The target is an antibiotic biosynthesis monooxygenase from the Terrabacteria group; the sequence shown may be one domain of it.

Target, numbered sequentially: MVIEIAVITIVPGQEKDFEVAFEKARAYLAASPGCLSYQLTRCIEHPTRYVLRNEWATLADHTEVFRGSDAYQAYRDLVYPYYGAPPDVLHYHDVG

Starting binder, a nanobody, also numbered sequentially rather than by an antibody scheme: QVQLQESGGGLVQAGGSLRLSCAKSGRTSKKYDMGWFRQAPGKEREFVAAIYGKRGTTNYADSVKGRFTILRDKGMNTAYLQMNSLEPEDTAVYYCAATQYMTTSIHEYDFWGQGTQVTVSS

Structure prediction before any mutation:
């Protein structure tokens, strides 16, 4: 199991619309093989900053299977319009 | 598969301008965004600029902000890099690249052109 942390910066003023779009987009994460959980959070201190925390059974389930799927194409079409910058995406092991 | 072909490289005096073009062709069901990287002699290939998605979100390396502009045609099959106020340090082979992700990471770009040389003389 690996943890994906995606730090997302949203175009100012589009935060609510992004959250609505993510409600639709999360279905593609939920249906993706190896996606164990997903959580979108909004930074209190910087309201245009979000963190998407996903858990994947393996790194390849995210970086190869999901990213190579038609589901990913649909996902990006829903959320990309709201991104003000490329998200910062890294993967982590749980160290206890 | 996606094929990329750069054009527009050449020799230009410092302070001058040059416009690079990259034509994307080939058949795919996936949507690819286009970006530019460059490699100076003896240096690693580095990110320059990219344009993402239908909205056309852009991102630039700090070293080129305000001098370079990435543009794309309406059909999203040709990207352009307008390079103004060129400096000798901009001398490099410029590579067009394609990715499915909004990213600056060289490792996440799937397809690459052969490169076009830009030389900025003092």
């Amino acid at each position: 199991m690996v943890i994906e942390i995606a730090v997302i910066t949203i175009v100012p003023g589009q935060e609510k619309d992004f959250e609505v779009a993510f409600e639709k987009a999360r279905a593609y994460l939920a249906a993706s093989p190896g996606c164990l959980s997903y959580q979108l959070t909004r930074c209190i201190e910087h309201p245009t900053r979000y963190v998407l925390r996903n858990e994947w059974a393996t790194l390849a389930d995210h970086t190869e299977v999901f990213r190579g799927s038609d589901a990913y194409q649909a996902y990006r079409d829903l959320v990309y319009p709201y991104y003000g910058a490329p998200p910062d995406v890294l993967h982590y092991h749980d160290v206890g | 598969q996606v094929q990329l072909q750069e054009s527009g490289g050449g020799l230009v005096q410092a302070g001058g301008s040059l416009r690079l073009s990259c034509a994307k062709s080939g058949r795919t069901s996936k949507k690819y965004d286009m970006g530019w990287f460059r490699q100076a002699p003896g240096k690693e290939r580095e990110f320059v600029a990219a344009i993402y998605g239908k909205r056309g979100t852009t991102n630039y390396a700090d070293s080129v902000k305000g001098r370079f502009t990435i543009l794309r045609d309406k059909g999203m099959n040709t990207a352009y890099l307008q390079m103004n106020s060129l400096e000798p340090e901009d001398t490099a082979v410029y590579y067009c690249a394609a990715t499915q992700y909004m990213t600056t990471s060289i490792h996440e770009y799937d397809f690459w052109g052969q490169g076009t040389q830009v030389t900025v003389s003092s």

Every structure described here, and every gain, loss or tie between designs, is a computed estimate and not a laboratory measurement.

Step 1 makes the substitution T104Y in the third binding loop (CDR3) of the nanobody. The starting design, which serves as the first reference, has no reliably modelled placement on the target, so no contact can be assigned to the binder's Thr104. The substitution exchanges a small polar side chain for a large aromatic one. It is expected to hurt, and the reference stays as it is. Tyr104 has no dependable placement either, so the contacts offer no explanation.

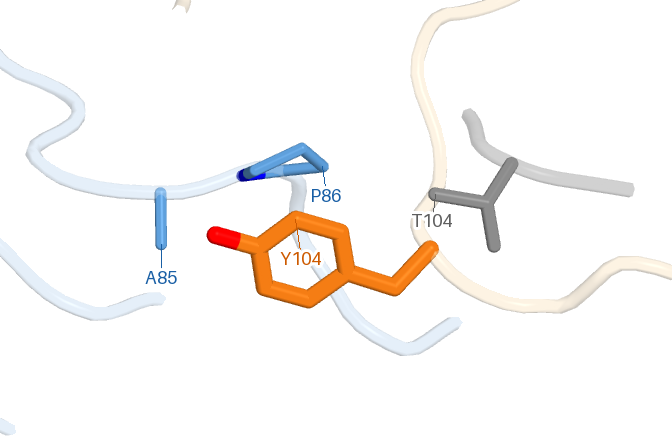
Close-up of T104Y, with the old side chain in gray, the new one in orange and the target's Ala85 and Pro86 in blue. In every panel, a dashed line is a polar contact in that particular model; the text counts only contacts that most of the models share.

Step 2 combines R55S/N59E, both in the second loop (CDR2). Against the same reference, the first substitution removes a positive charge and the second introduces a negative one. What Arg55 and Asn59 touch beforehand is unknown. The pair is expected to be a weaker binder, and the reference is kept. With no trustworthy contacts before or after, the loss cannot be divided between the two positions.

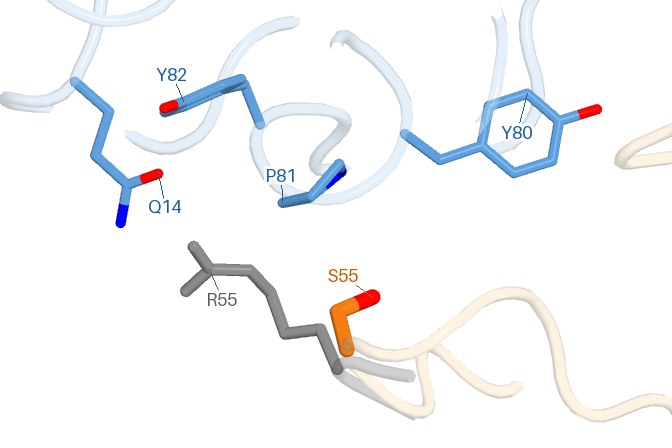
Close-up of R55S, with the target's Gln14, Tyr80, Pro81 and Tyr82.

Step 3 is D33R, a single substitution in the first loop (CDR1). It reverses the charge at this position, from acidic Asp33 to basic Arg33. The reference gives no reliable partner for Asp33. The modelled interface deteriorates, and the substitution is dropped. Arg33 gains no dependable contact, so the charge reversal is a natural suspect but not a demonstrated cause.

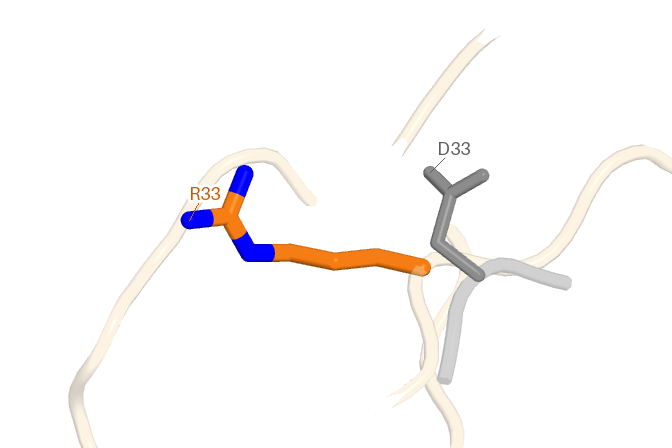
Close-up of D33R, with the old binder laid onto the new pose and no target residue close enough to be drawn.

Step 4 joins K31S/D33E/Y101I. In the first loop, Lys31 loses its charge, while Asp33 keeps its charge on a longer side chain. In the third loop, Tyr101 loses both its aromatic ring and its hydroxyl. None of the three old residues has a known contact. The combination is expected to be a weaker binder than the reference, which therefore stands. The new residues are not reliably placed, and three simultaneous changes leave no way to say which one matters.

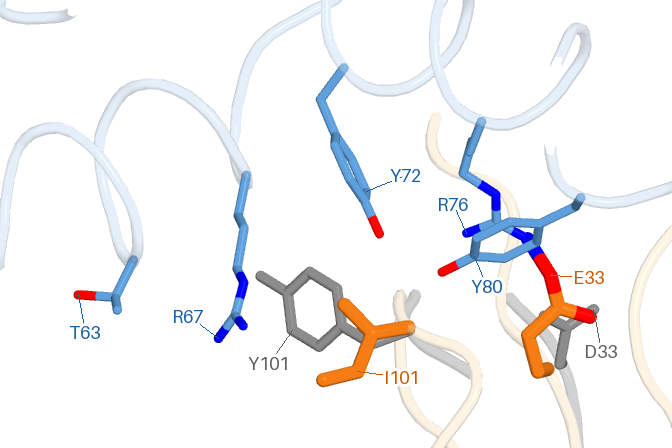
Close-up of Y101I and D33E, with the target's Thr63, Arg67, Tyr72, Arg76 and Tyr80.

Step 5 pairs K30Y/Y101W. Lys30, in the first loop, gives up a positive charge for an aromatic ring; Tyr101, in the third, becomes a larger aromatic. Again the reference assigns neither old residue a firm contact. The modelled interface deteriorates, so neither substitution is carried forward. No confident contacts appear, and the cause remains open.

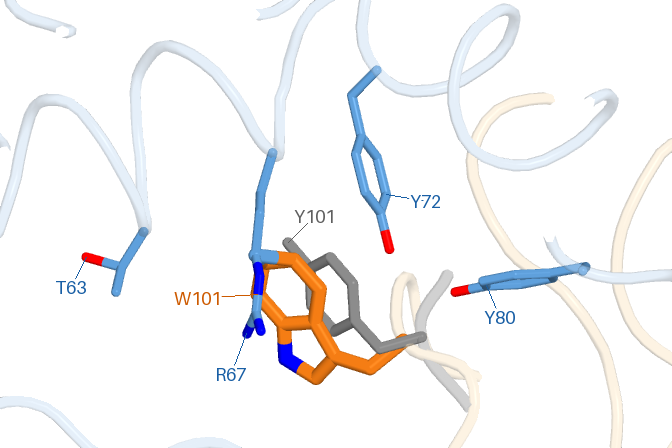
Close-up of Y101W, with the target's Thr63, Arg67, Tyr72 and Tyr80.

Step 6 changes position 101 alone, with Y101E. A neutral aromatic residue becomes a negatively charged one, still without a known starting contact. This substitution is expected to hurt, and the reference is unchanged. Glu101 has no reliable placement, so the result says that glutamate is disfavored in this background without showing why.

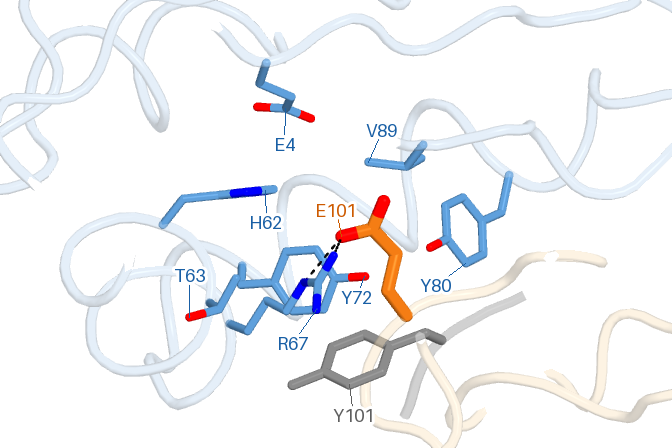
Close-up of Y101E, with the target's Glu4, His62, Thr63, Arg67, Tyr72, Tyr80 and Val89.

Step 7 brings together Q100T/S105R, both in the third loop. Gln100 becomes a smaller polar residue, and Ser105 becomes a long, positively charged one. Neither old residue has an assigned contact. The pair is expected to be a far stronger binder, and it becomes the new reference. The model now supports a definite placement. The backbone of Thr100 hydrogen-bonds to the target's Tyr72, Arg76 and Tyr80, while the side chain of Arg105 forms a salt bridge with Asp88 and a hydrogen bond to the backbone of Val89. Opposite charges make the Arg105 contact sensible, but the two substitutions arrive together and neither can claim the gain.

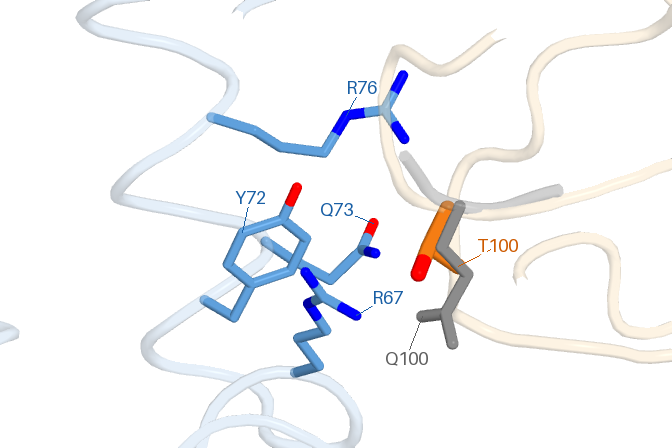
Close-up of Q100T, with the target's Arg67, Tyr72, Gln73 and Arg76.

Step 8 is Y101F, which removes only a hydroxyl group. In the new reference, Tyr101 hydrogen-bonds to the target's Arg67 and lies against Arg67 and Val89. The modelled interface improves, and Phe101 is carried forward. The phenylalanine rests against Arg67 and Tyr72. The hydrogen bond to Arg67 is gone, and so is a salt bridge between the binder's Glu108 and that same arginine. Counting contacts would not predict this gain, and the model leaves it largely unexplained.

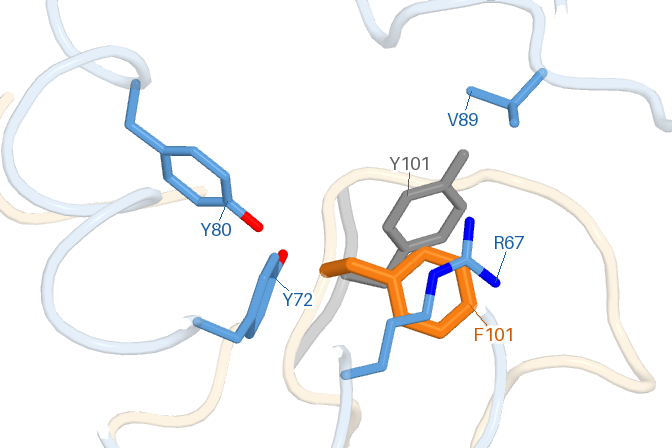
Close-up of Y101F, with the target's Arg67, Tyr72, Tyr80 and Val89.

Step 9 applies N59T/F101S/R105K to this reference. Asn59 sits against the target's Pro86, Phe101 against Arg67 and Tyr72, and Arg105 holds Asp88 and the backbone of Val89. The triple change is expected to be a stronger binder and becomes the reference. Thr59 still sits against Pro86, Ser101 hydrogen-bonds to Arg67, and Lys105 keeps the bond to the Val89 backbone without the salt bridge to Asp88. That salt bridge is evidently not needed for the predicted gain, but this step alone cannot say which substitution supplies it.

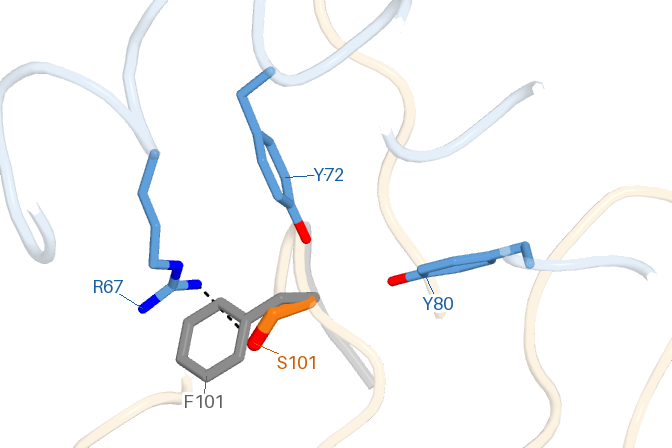
Close-up of F101S, with the target's Arg67, Tyr72 and Tyr80.

Step 10 tests Y52F in the second loop, another loss of a single hydroxyl. Tyr52 lies against the target's Pro86. The substitution is expected to hurt, so Tyr52 stays in the reference. Phe52 makes only marginal contact with Pro86, and a hydrogen bond from the binder's Asp33 to the target's Tyr80 disappears. The weakened contacts plausibly account for the loss, even though the tyrosine hydroxyl has no listed partner on the target.

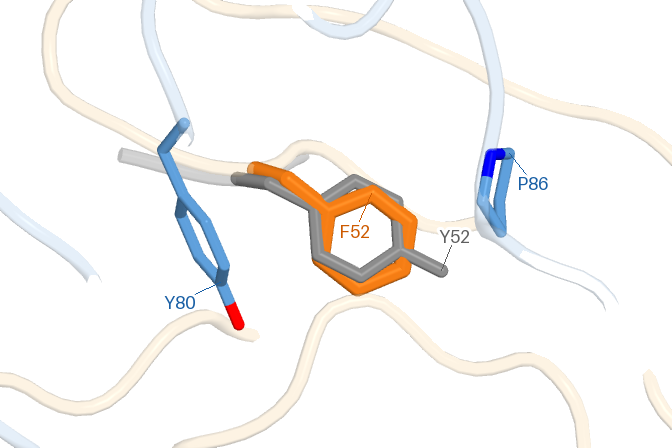
Close-up of Y52F, with the target's Tyr80 and Pro86.

Step 11 joins S101F/M102D in the third loop. Ser101 hydrogen-bonds to Arg67. Met102 does more: its backbone hydrogen-bonds to Tyr80, and its side chain nestles among Tyr80, Tyr83, Pro86 and Pro87. The modelled interface deteriorates badly, and the reference is retained. The reliable placement vanishes altogether. A charged aspartate is probably a poor replacement for a greasy methionine in such surroundings, although S101F has yet to be separated from it.

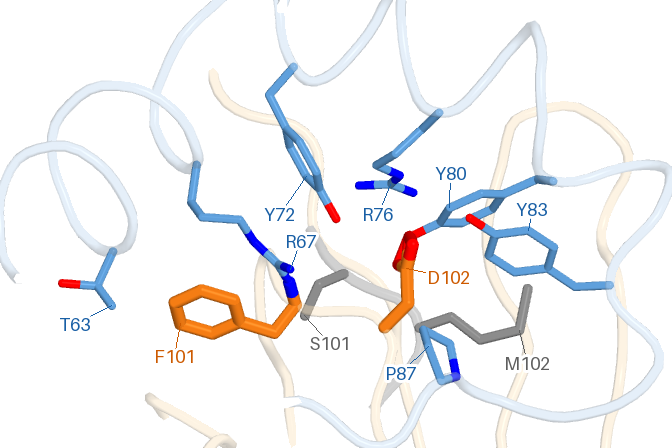
Close-up of M102D and S101F, with the target's Thr63, Arg67, Tyr72, Arg76, Tyr80, Tyr83 and Pro87.

Step 12 returns to T104Y, now in a reference with a defined placement. Thr104 only grazes the target's Pro86. The substitution is expected to make a much weaker binder, and it is not kept. Yet Tyr104 sits firmly against Pro86, and Lys105 gains a salt bridge with Asp88. On the debit side, the Asp33 hydrogen bond to Tyr80 is lost. The larger side chain may disturb the rest of the interface more than its own contact repays; a new contact is not automatically a benefit.

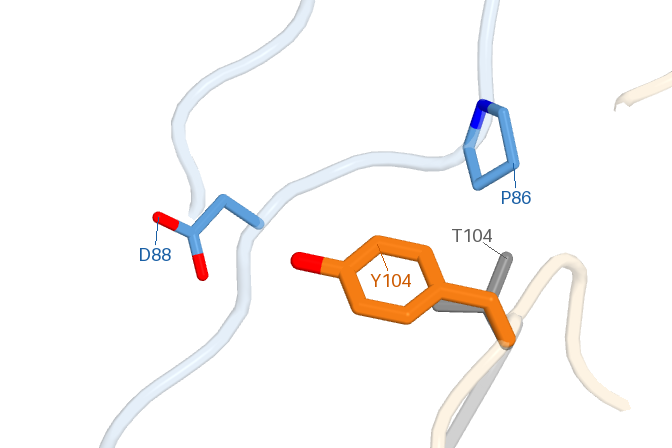
Close-up of T104Y, with the target's Pro86 and Asp88.

Step 13 isolates S101F. Ser101 hydrogen-bonds to the target's Arg67, and the substitution trades this small polar residue for an aromatic one. The predicted result is a tie, so the reference remains. Phe101 rests against Arg67 and Tyr72 instead, and the two kinds of contact appear to offset each other. This also makes S101F an unlikely cause of the collapse in step 11, and points to M102D.

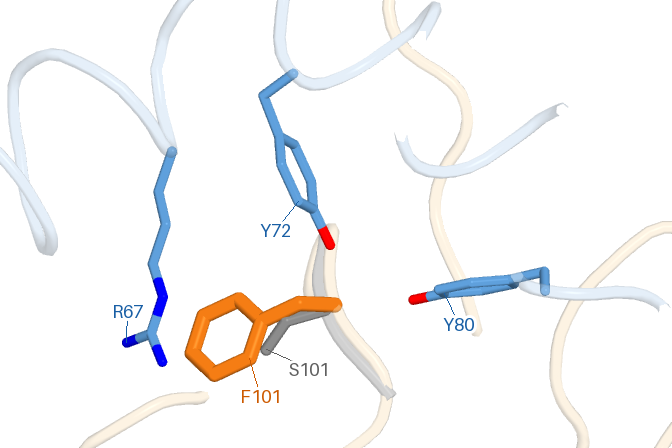
Close-up of S101F, with the target's Arg67, Tyr72 and Tyr80.

Step 14 combines Y52F/M102D/K105R. In the reference, Tyr52 touches Pro86, Met102 occupies its surroundings of tyrosines and prolines, and Lys105 bonds to the backbone of Val89. The triple change is expected to be a far weaker binder, and the reference stands. As in step 11, no reliable placement survives. M102D is common to both failures, which fits the idea that a charge is unwelcome there, though Y52F may add to the damage.

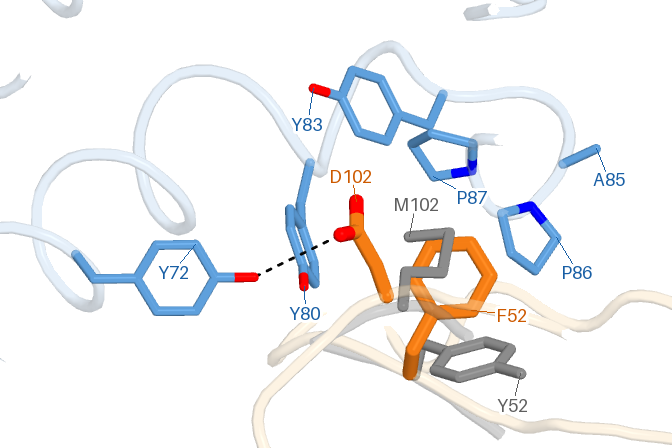
Close-up of M102D and Y52F, with the target's Tyr72, Tyr80, Tyr83, Ala85, Pro86 and Pro87.

Step 15 pairs S101F/K105R. Ser101 starts with its hydrogen bond to Arg67, and Lys105 with its bond to the Val89 backbone. The modelled interface is essentially unchanged, so the reference is not replaced. Phe101 lies against Arg67; Arg105 keeps the Val89 bond, adds a salt bridge with Asp88 and touches Leu90. The extra contacts bring no predicted advantage. This design differs from the step 8 reference only by N59T, so the comparison hints that N59T accounts for much of the gain in step 9.

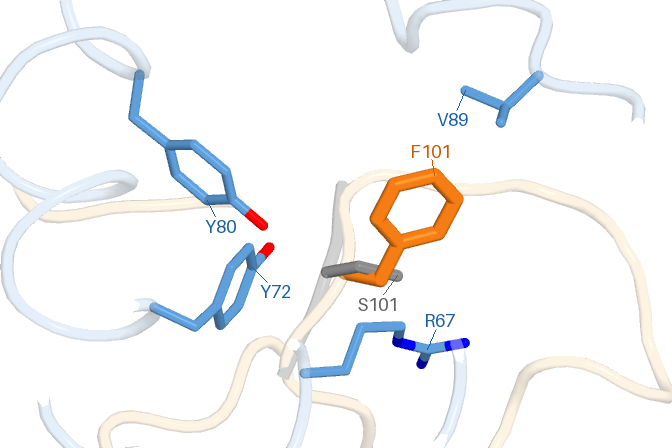
Close-up of S101F, with the target's Arg67, Tyr72, Tyr80 and Val89.

Step 16 pairs Y52F/K105R. Tyr52 begins against Pro86, and Lys105 begins bonded to the Val89 backbone. The pair is expected to be a weaker binder, and neither substitution is adopted. Phe52 still sits against Pro86, and Arg105 again reaches Asp88, Val89 and Leu90, but the Asp33 hydrogen bond to Tyr80 is lost, as in step 10. Since K105R is tolerated in step 15, Y52F is the likelier source of the loss.

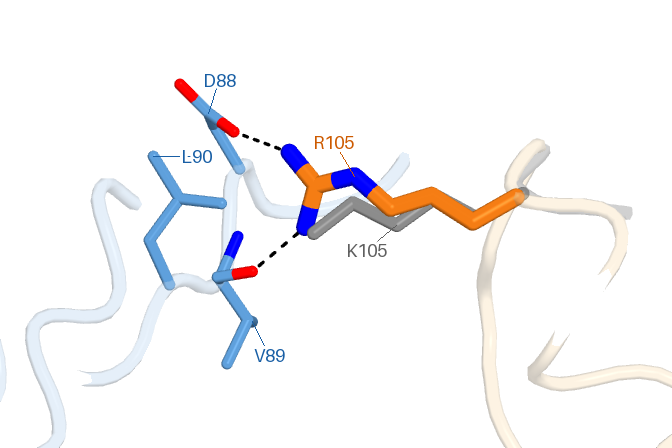
Close-up of K105R, with the target's Asp88, Val89 and Leu90.

The best design overall is therefore the reference set in step 9, which carries N59T/Q100T/Y101S/S105K relative to the start. It is predicted to be a far stronger binder than the starting design, with moderate confidence in its modelled interface.

Final binder: QVQLQESGGGLVQAGGSLRLSCAKSGRTSKKYDMGWFRQAPGKEREFVAAIYGKRGTTTYADSVKGRFTILRDKGMNTAYLQMNSLEPEDTAVYYCAATTSMTTKIHEYDFWGQGTQVTVSS

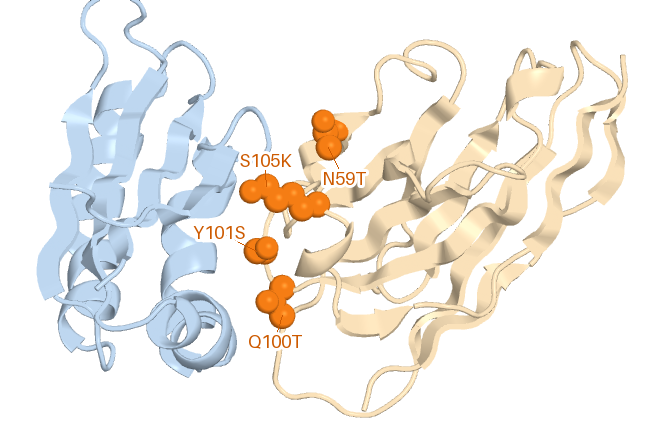
The whole final complex, with the target in pale blue, the binder in pale orange and the side chains that differ from the start shown as orange spheres.

What does this target want from a binder? The predictions favor an uncharged, greasy side chain at position 102, where methionine meets Tyr80, Tyr83, Pro86 and Pro87; aspartate there accompanies a collapse both times. They favor tyrosine at 52 over phenylalanine, and a small residue at 104, where tyrosine loses in both backgrounds. At 59, threonine beside Pro86 looks favorable, though the evidence is indirect.

Position 105 suits a positive charge near Asp88 and the Val89 backbone; lysine and arginine look interchangeable. Position 101, facing Arg67, accepts serine or phenylalanine equally well, while glutamate is disfavored in the starting background. Threonine at 100 belongs to the successful design, but it contacts the target through its backbone and its benefit is never separated from that of the change at 105.

The first loop contributes charge: in the final model, Lys31 pairs with Asp77, and Asp33 pairs with Arg76 and hydrogen-bonds to Tyr80. Keeping both is sensible, and reversing the charge at 33 is best avoided. Lys30, beside Gln73, and Arg55, bonded to the Pro81 backbone, are also worth keeping, but more tentatively, because they change only in combinations. Above all, the predictions warn against burying a charge among the tyrosines and prolines, and against judging a substitution by the number of contacts it adds.